The starting design was a nanobody that lay across the helices of UPF0342 protein RBAM_010030 from Bacillus velezensis, engaging them through CDR2, CDR3 and several framework residues. All structures and binding effects described here were computed, not measured.

Target: MAVHFYDAAYDLEKALRNSDEYSRLRGLYDQVNADESAKRMFDNFRNVQLQLQQKQMSGEEITQEEVEQAQKTVALVQQHELISQLMEAEQRMSMLIGELNKIIMKPLEELYGSQQ

Starting design: EVQLVESGGRLVRTGGSLRLSCAASGFTSGIYQSGWFRQAPGKEREVVAAINNLLGRTWHADSVKGRFTISRDNAKNTVYLQMNSLKPEDTAVYYCAADTSVQLFSPGFSYWGQGTQVTVSS

Backbone model:
């Protein structure tokens, strides 16, 4: 049989979908979106973060003033318990995704990553 | 030249404390997330703690929560891991990592230090 890495990738997607990390993230996301006040606060914060992401993807540097504005928005929305828990779950998921990517990249990093 | 340099790893007795440092240099863009990872002999590397400078949040693995604290000194461009109540199972090589992306679910940490050995004896 030839290499079946696409089948393995879809198995990984299924495992992620069934993980405790995803279940917690999905549950908190649904709870925030079901609370009109929480949803409004979270959407406002998310829009700020998306604007910074779009700026960086276009090759522009994010200014210190923009970082400070985002941090002030975060400080405000983190006072809401559901939003704080959702952001914590998002960070945990982000860490998991990063680790999975590191595993996927190991063969290439082993081949090219010894340059010093 | 982009570098992350860990320091502070050493031999320490059970119940002791240790502070690891990670100095970043050569970065032309901001570092928006930093993390500490560890790898014990014969085990997979695992995340210990992370700090997101953009979101102002820290995260700690359950196995170290309440004992380890990640922090950052922006003026020194340095990230710390304060390790208290150390146990033999904390023995590992500790790695610092950095991410320059503001993407919510980025591919992960692209920059890594060389590691510093922490050994906890009974």
């Amino acid at each position: 049989m030839a290499v079946h890495f696409y089948d393995a990738a879809y198995d990984l997607e299924k495992a992620l979908r069934n993980s405790d990390e995803y279940s917690r993230l999905r549950g908190l996301y649904d709870q925030v979106n079901a609370d009109e006040s929480a949803k409004r606060m979270f959407d406002n914060f998310r829009n700020v973060q998306l604007q910074l992401q779009q700026k960086q993807m276009s090759g522009e540097e994010i200014t210190q003033e923009e970082v400070e504005q985002a941090q002030k928005t975060v400080a405000l929305v983190q006072q809401h318990e559901l939003i704080s828990q959702l952001m914590e779950a998002e960070q945990r998921m982000s860490m998991l995704i990063g680790e999975l990517n590191k595993i996927i990249m190991k063969p290439l990093e082993e081949l090219y990553g010894s340059q010093q | 030249e982009v570098q992350l340099v860990e320091s502070g790893g050493r031999l320490v007795r059970t119940g002791g404390s240790l502070r690891l440092s990670c100095a970043a240099s050569g970065f032309t863009s901001g570092i928006y997330q930093s993390g500490w990872f560890r790898q014990a002999p014969g085990k997979e590397r695992e995340v210990v703690a992370a700090i997101n400078n953009l979101l102002g949040r820290t995260w700690h693995a359950d196995s170290v929560k309440g004992r380890f604290t990640i922090s950052r000194d922006n003026a020194k461009n340095t990230v710390y891991l304060q390790m208290n109540s150390l146990k033999p199972e904390d023995t590992a090589v500790y790695y610092c990592a950095a991410d320059t992306s503001v993407q919510l679910f980025s591919p992960g940490f692209s920059y890594w230090g060389q590691g510093t050995q922490v050994t906890v004896s009974s």

Numbering runs sequentially along each chain, without an antibody scheme. Below, mutated residues always belong to the binder, and the residues they touch belong to the target.

The first candidate, Thr100Arg/Ser106Pro/Pro107Asp, altered CDR3, where Thr100 and Pro107 made backbone hydrogen bonds to Gln56 and Asn101, and Ser106 grazed Ile97 and Gly98. It ranked lower and had no reliable pose. Moving a proline may have distorted the loop.

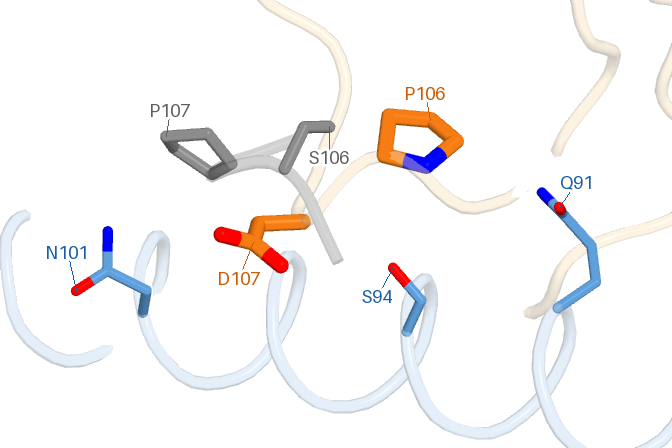
Pro107Asp and Ser106Pro near target Gln91, Ser94 and Asn101, with old side chains gray, new ones orange and target residues blue. In every panel, a dashed line is a polar contact in that particular model; the text goes by what most predictions agree on, which may be fewer bonds.

Arg57Tyr/Gln103Leu/Leu104Gly came next. Arg57 hydrogen-bonded to Gln78 and Ser84 and rested on Met87, Gln103 lay against Gln53, and the Leu104 backbone bonded to Ser94. The combination was predicted to be neutral. In a shifted pose, Tyr57 met Phe45, Val74 and Met87 and bonded to Gln49, while Leu103 touched Leu50 and Gln53. Contacts lost at Gly104 and elsewhere perhaps offset these gains.

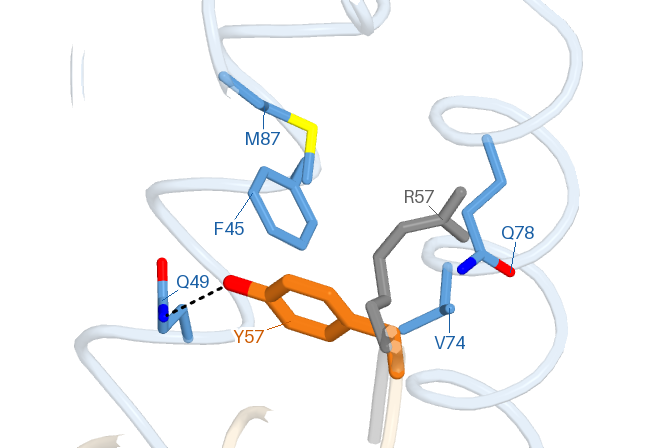
Arg57Tyr among target Phe45, Gln49, Val74 and Met87, with the old binder overlaid on the new pose.

Arg57Tyr alone, replacing the same hydrogen-bonding arginine, also ranked about level with the parent sequence. Tyrosine found the same partners, but the shift cost binder Glu44 its salt bridge to target Lys106 and removed some packing on target Met95, suggesting an even trade.

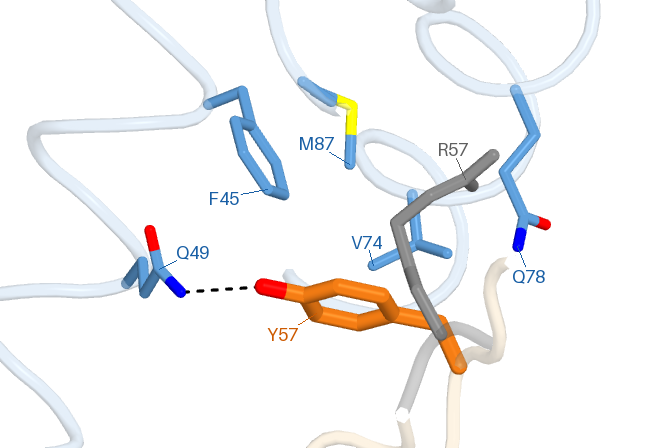
Arg57Tyr overlaid in the new pose near target Phe45, Gln49, Gln78 and Met87.

Ser29His/Ile51Leu/Leu54Ile/Arg57Tyr placed that mutation in other company. Ser29 had skimmed Glu61, Ile51 had no stable partner, and Leu54 had leaned on Leu52. Predicted affinity decreased sharply, and without a dependable pose the contacts could not say why.

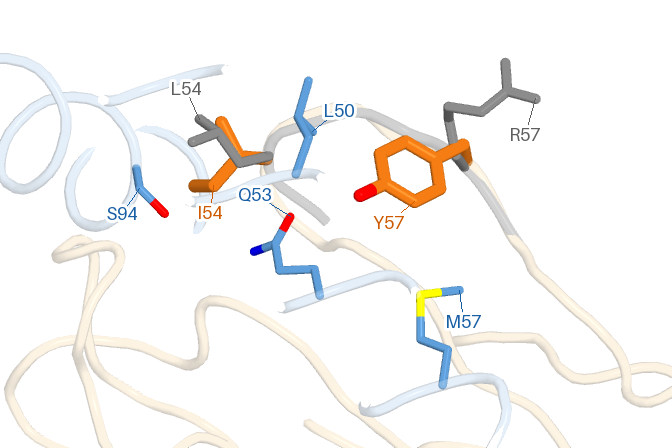
Arg57Tyr and Leu54Ile overlaid in the new pose near target Leu50, Gln53, Met57 and Ser94.

Gln103Gly removed the CDR3 side chain lying against Gln53. This candidate was predicted to bind far worse and could not be placed with confidence. Glycine probably both sacrificed packing and loosened the loop.

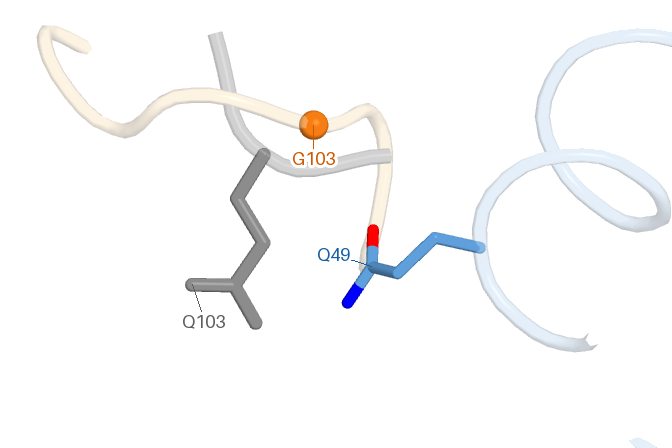
Gln103Gly overlaid in the new pose beside target Gln49.

Arg57Tyr/Gln103Pro/Pro107Thr changed residues whose partners included Gln78, Gln53 and Asn101, respectively. It ranked far lower, with no settled pose. Since Arg57Tyr alone had been neutral, suspicion fell on CDR3, where adding and removing proline would change the backbone's options.

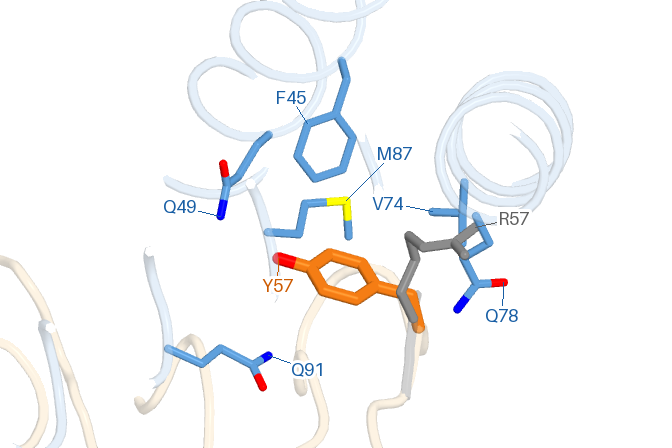
Arg57Tyr overlaid in the new pose near target Phe45, Val74, Met87 and Gln91.

In Ala50Tyr/Leu55Phe/Val102Thr/Gln103His, the outgoing Ala50 touched Met95, Leu55 touched Phe45, and Gln103 touched Gln53, while Val102 nestled among Gln53, Gln56 and Ile62. The set was predicted to be strongly deleterious. Its placement was uncertain, so crowding by the new rings was only one possible cause.

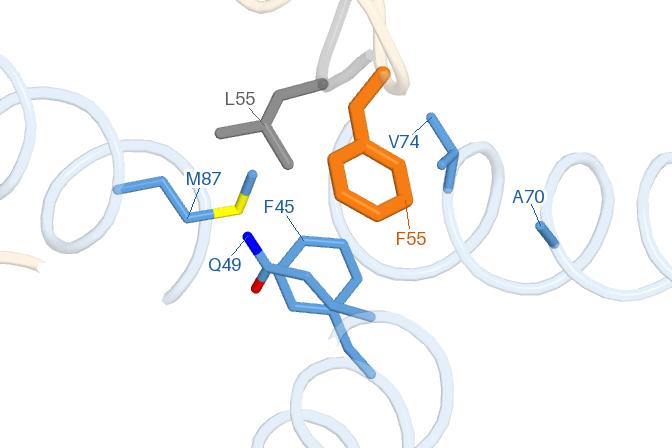
Leu55Phe among target Phe45, Gln49, Ala70, Val74 and Met87.

Gln33Ile replaced a CDR1 residue in marginal contact with Gln91, Ser94 and Met95. It greatly underperformed in silico and yielded no trustworthy pose. Such faint contacts did not explain the loss, though glutamine may have supported the neighbouring loops.

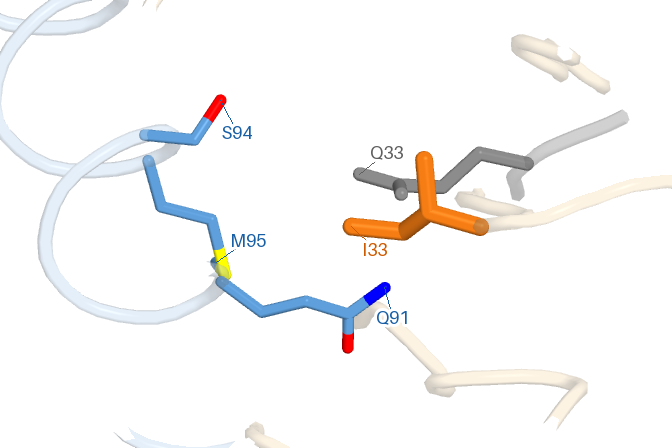
Gln33Ile beside target Gln91, Ser94 and Met95.

Asn52Thr/Leu54Asn/Val102Tyr/Ser106His exchanged two residues at the fringe, Asn52 by Gln91 and Ser106 by Ile97 and Gly98, and two packed ones, Leu54 on Leu52 and Val102 around Gln56. Predicted affinity fell steeply, and no clear pose emerged. Replacing aliphatic contacts with a polar amide and a bulky ring may have spoiled the fit.

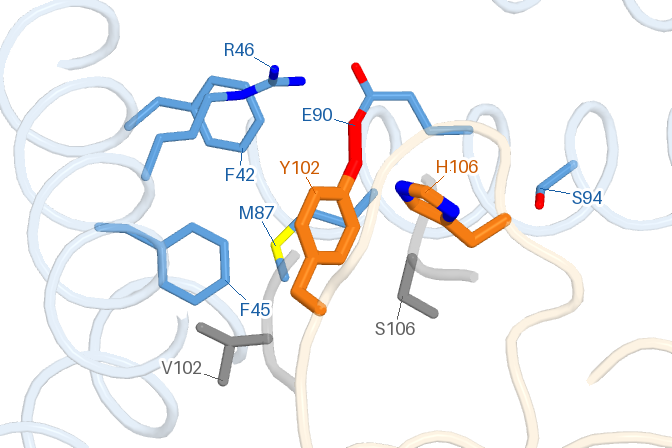
Val102Tyr and Ser106His overlaid in the new pose near target Phe42, Phe45, Arg46 and Glu90.

Ser29Tyr/Leu54Ser/Thr100Tyr/Pro107Leu involved the light touch on Glu61, the packing on Leu52 and the backbone bonds to Gln56 and Asn101. It was predicted to bind worse. The pose was unreliable, and no single mutation could be blamed.

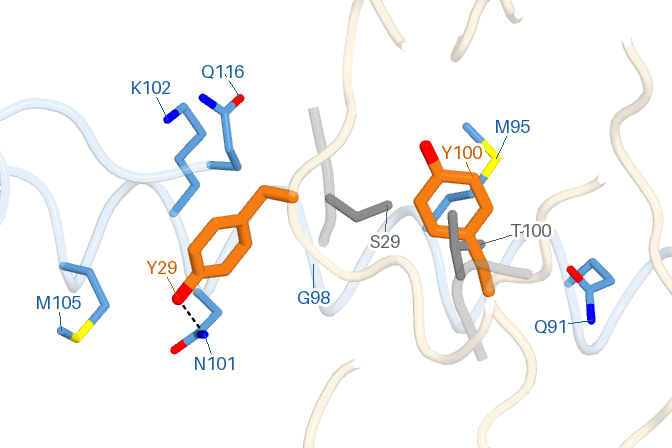
Ser29Tyr and Thr100Tyr overlaid in the new pose near target Met95, Asn101, Lys102 and Gln116.

Gly108His added a side chain where CDR3 just brushed Gly98. The candidate ranked lower and lacked a well-defined pose. Glycine permits close approaches and unusual backbone angles, either of which the loop may have needed.

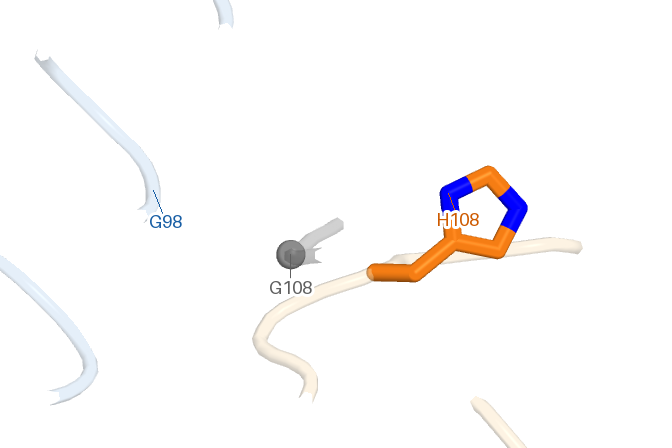
Gly108His beside target Gly98.

Asn53Ser shortened a CDR2 residue whose backbone hydrogen-bonded to Gln71. Predicted affinity increased, and this candidate replaced the starting design as the parent sequence. Serine kept the same bond, so its own contacts did not explain the gain; an effect on loop shape was possible.

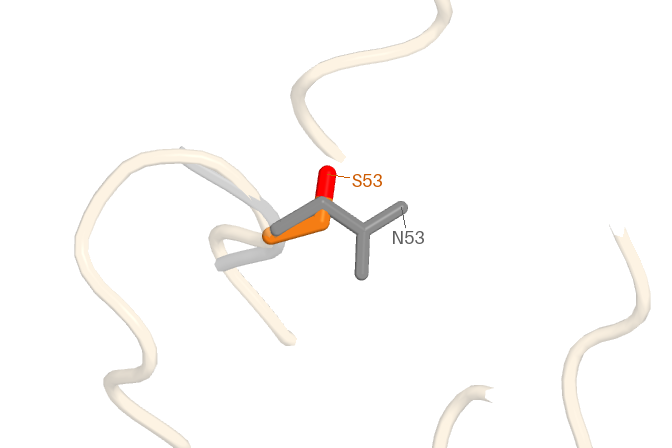
Asn53Ser, with no target residue near enough to draw.

Gly30Asn/Arg57Tyr/Pro107Glu/Phe109Tyr followed. In the new parent sequence, Gly30 and Phe109 had no lasting partners, Arg57 bonded to Gln78 and Ser84 and formed a salt bridge with Glu88, and the Pro107 backbone bonded to Asn101. The candidate ranked higher, and all four mutations were carried forward. Tyr57 now rested on Gln78 and Met87 and Tyr109 on Met95, while Glu107 only grazed the target and Asn30 stayed free. The pose shifted, bringing binder Leu55 onto target Ala70 and Val74. Aromatic rings pack well against methionine, which may have helped, but no mutation's contribution was isolated.

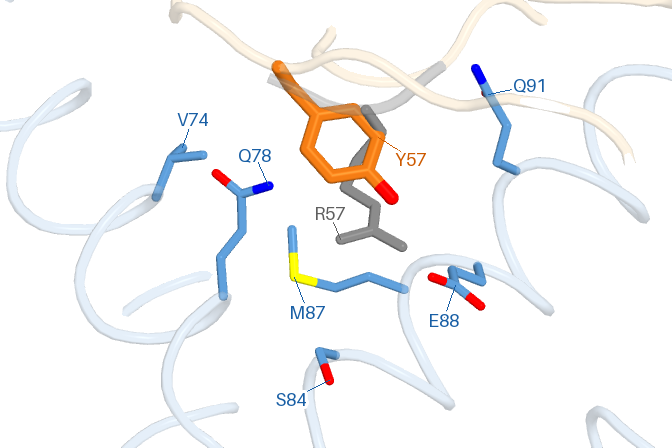
Arg57Tyr among target Gln78, Ser84, Met87 and Glu88.

Ala50Ile/Tyr57Val/Val102Asn/Glu107Leu replaced the ring on Gln78 and Met87, the valine now against Leu52 and Gln56, and the lightly engaged Ala50 and Glu107. It was predicted to bind far worse, with no credible placement. A smaller side chain at 57 and a polar one at 102 plausibly weakened packing in both loops.

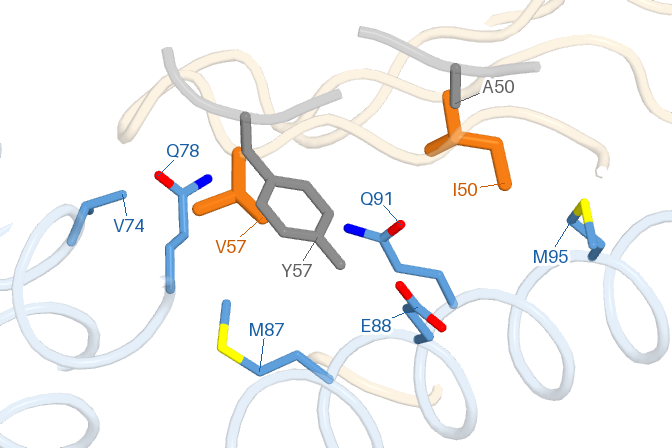
Tyr57Val and Ala50Ile near target Gln78, Met87, Gln91 and Met95.

Trp59Asn, which removed a CDR2 indole lying across Glu88 and Gln91, was predicted to be deleterious. Asparagine retained only Glu88, and new framework contacts evidently did not compensate. A broad ring can cover the carbon stems of polar side chains, which was probably tryptophan's role.

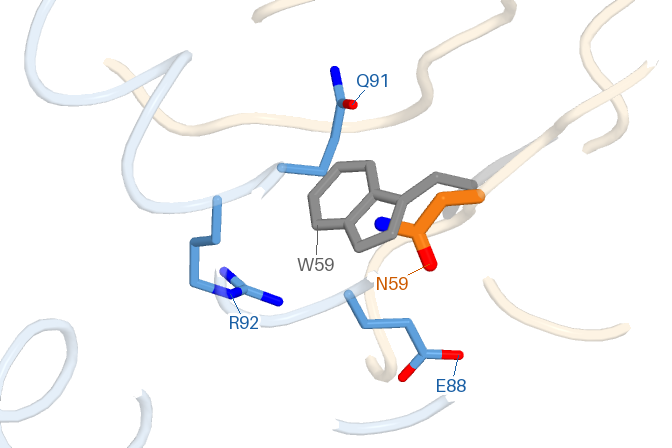
Trp59Asn beside target Glu88, Gln91 and Arg92.

Ala50His enlarged a CDR2 residue that scarcely reached Gln91 and Met95. Predicted affinity was essentially unchanged, and alanine was retained. Histidine packed against both residues, but binder Leu55 lost target Val74 and binder Leu104 lost a backbone bond to target Gln49, so gains and losses may have cancelled.

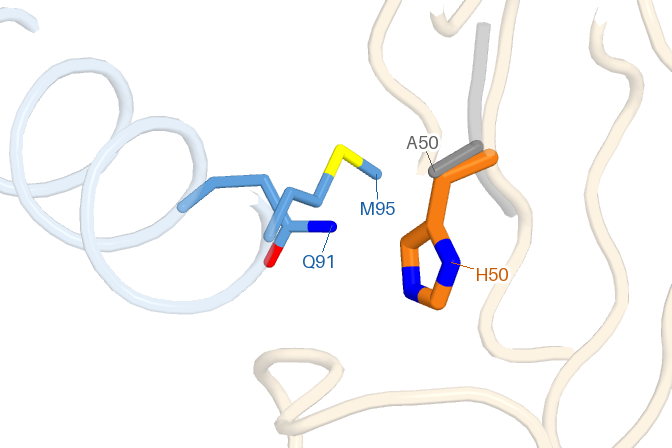
Ala50His beside target Gln91 and Met95.

Leu55Tyr/Tyr57Ile/Tyr109Phe changed the leucine on Ala70 and Val74, the tyrosine on Gln78 and Met87, and the tyrosine on Met95. It ranked far below the parent sequence. Tyr55 met Phe45, Val74 and Met87, Ile57 met Met87, Glu88 and Gln91, and Phe109 stayed on Met95. The pose had moved, however, and binder Leu54 lost target Val67 and Gln71. Losing the ring at 57 may have let CDR2 slide, although that mutation was not tested alone.

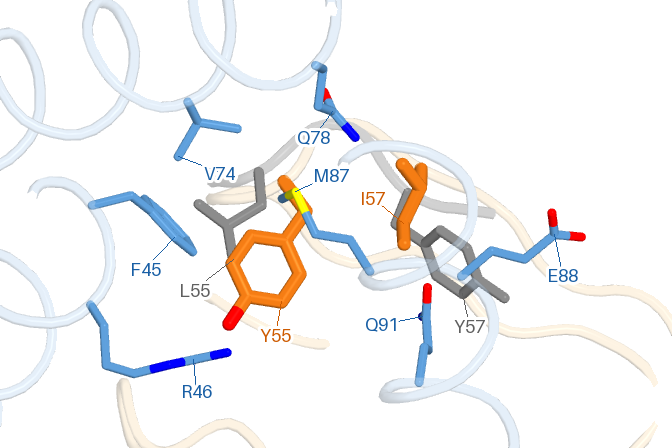
Leu55Tyr and Tyr57Ile overlaid in the new pose near target Phe45, Val74, Met87 and Glu88.

Ser53Thr/Leu55Tyr/Gly56Asn was confined to CDR2, where Ser53 no longer had a steady partner, Leu55 sat on Ala70 and Val74, and Gly56 brushed Gln78. It outperformed the parent sequence in silico and took its place. Tyr55 kept leucine's partners and added Gln49 and Leu52, while Thr53 made a backbone bond to Gln71 and Asn56 lay against that same glutamine. The loop appeared to bridge two helical stretches more fully.

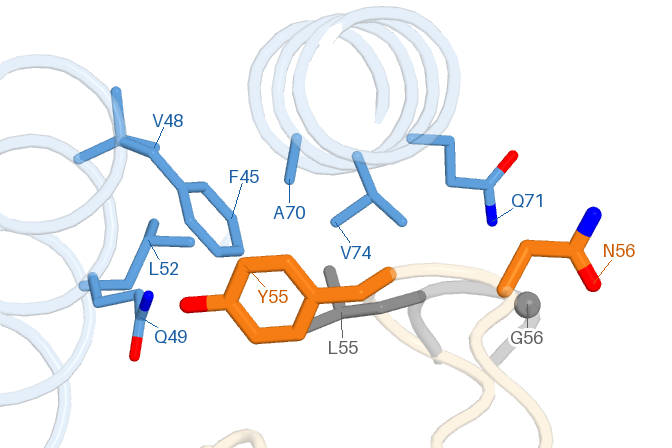
Leu55Tyr and Gly56Asn among target Gln49, Leu52, Ala70, Gln71 and Val74.

Tyr55Leu reverted only the ring spanning Gln49, Leu52, Ala70 and Val74. Predicted affinity decreased, so tyrosine stayed. Leucine reached just Ala70 and Val74, and binder Thr53 and Asn56 both lost target Gln71. This isolated a contribution from Tyr55, which probably filled the space between helices and steadied its neighbours.

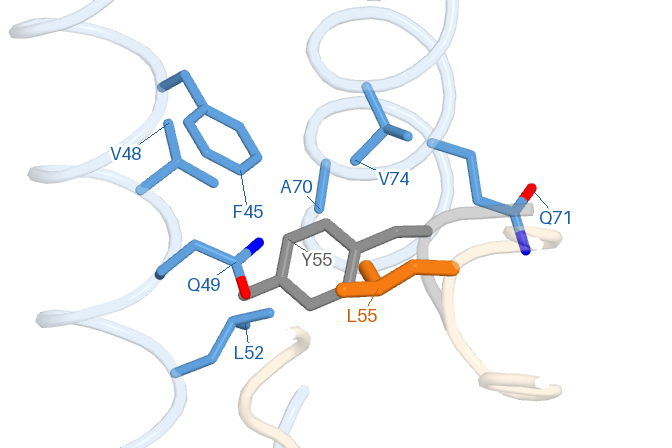
Tyr55Leu among target Gln49, Leu52, Ala70, Gln71 and Val74.

The best design overall therefore carried Gly30Asn/Asn53Thr/Leu55Tyr/Gly56Asn/Arg57Tyr/Pro107Glu/Phe109Tyr. It ranked far higher than the starting design, and its interface was modelled with confidence.

Final design: EVQLVESGGRLVRTGGSLRLSCAASGFTSNIYQSGWFRQAPGKEREVVAAINTLYNYTWHADSVKGRFTISRDNAKNTVYLQMNSLKPEDTAVYYCAADTSVQLFSEGYSYWGQGTQVTVSS

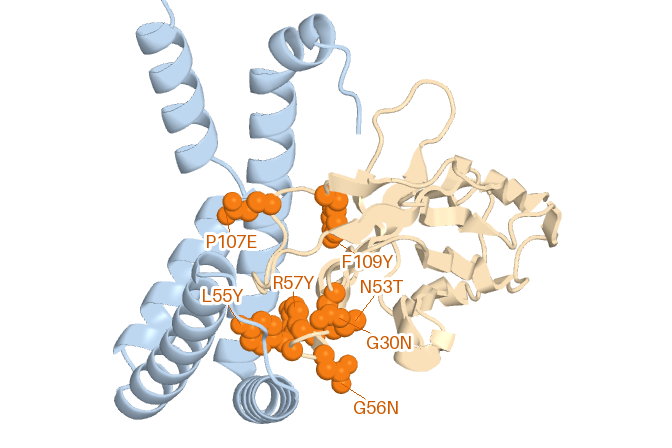
The whole final complex, with the target pale blue, the binder pale orange and side chains that differ from the start as orange spheres.

Against this target, the predictions favored an aromatic CDR2: Tyr55 across target Gln49, Leu52, Ala70 and Val74, Tyr57 on target Val74, Gln78 and Met87, and Trp59 over target Glu88, Gln91 and Arg92. Single mutations supported the large rings at 55 and 59. Context mattered, though, since Tyr55 also appeared in a far poorer candidate and Tyr57 was neutral alone. Beside these rings, the backbones of binder Thr53 and Leu54 bonded to target Gln71.

In CDR3, the favored arrangement had backbone bonds from Thr100 and Val102 to target Gln56, and a side chain at 103 able to reach target Gln53. Hydrophobic or aromatic residues completed it, with Leu104 on target Phe45, Phe105 on target Met87 and Tyr109 on target Met95. Framework Asp62 and Lys65 supplied complementary charges for target Arg92 and Glu88.

The predictions argued against glycine at binder position 103, isoleucine at 33, histidine at 108 and asparagine at 59. Combinations replacing Leu54, Thr100 or Val102, or putting a small branched residue at 57, also consistently ranked lower, although those effects were never separated from the accompanying mutations.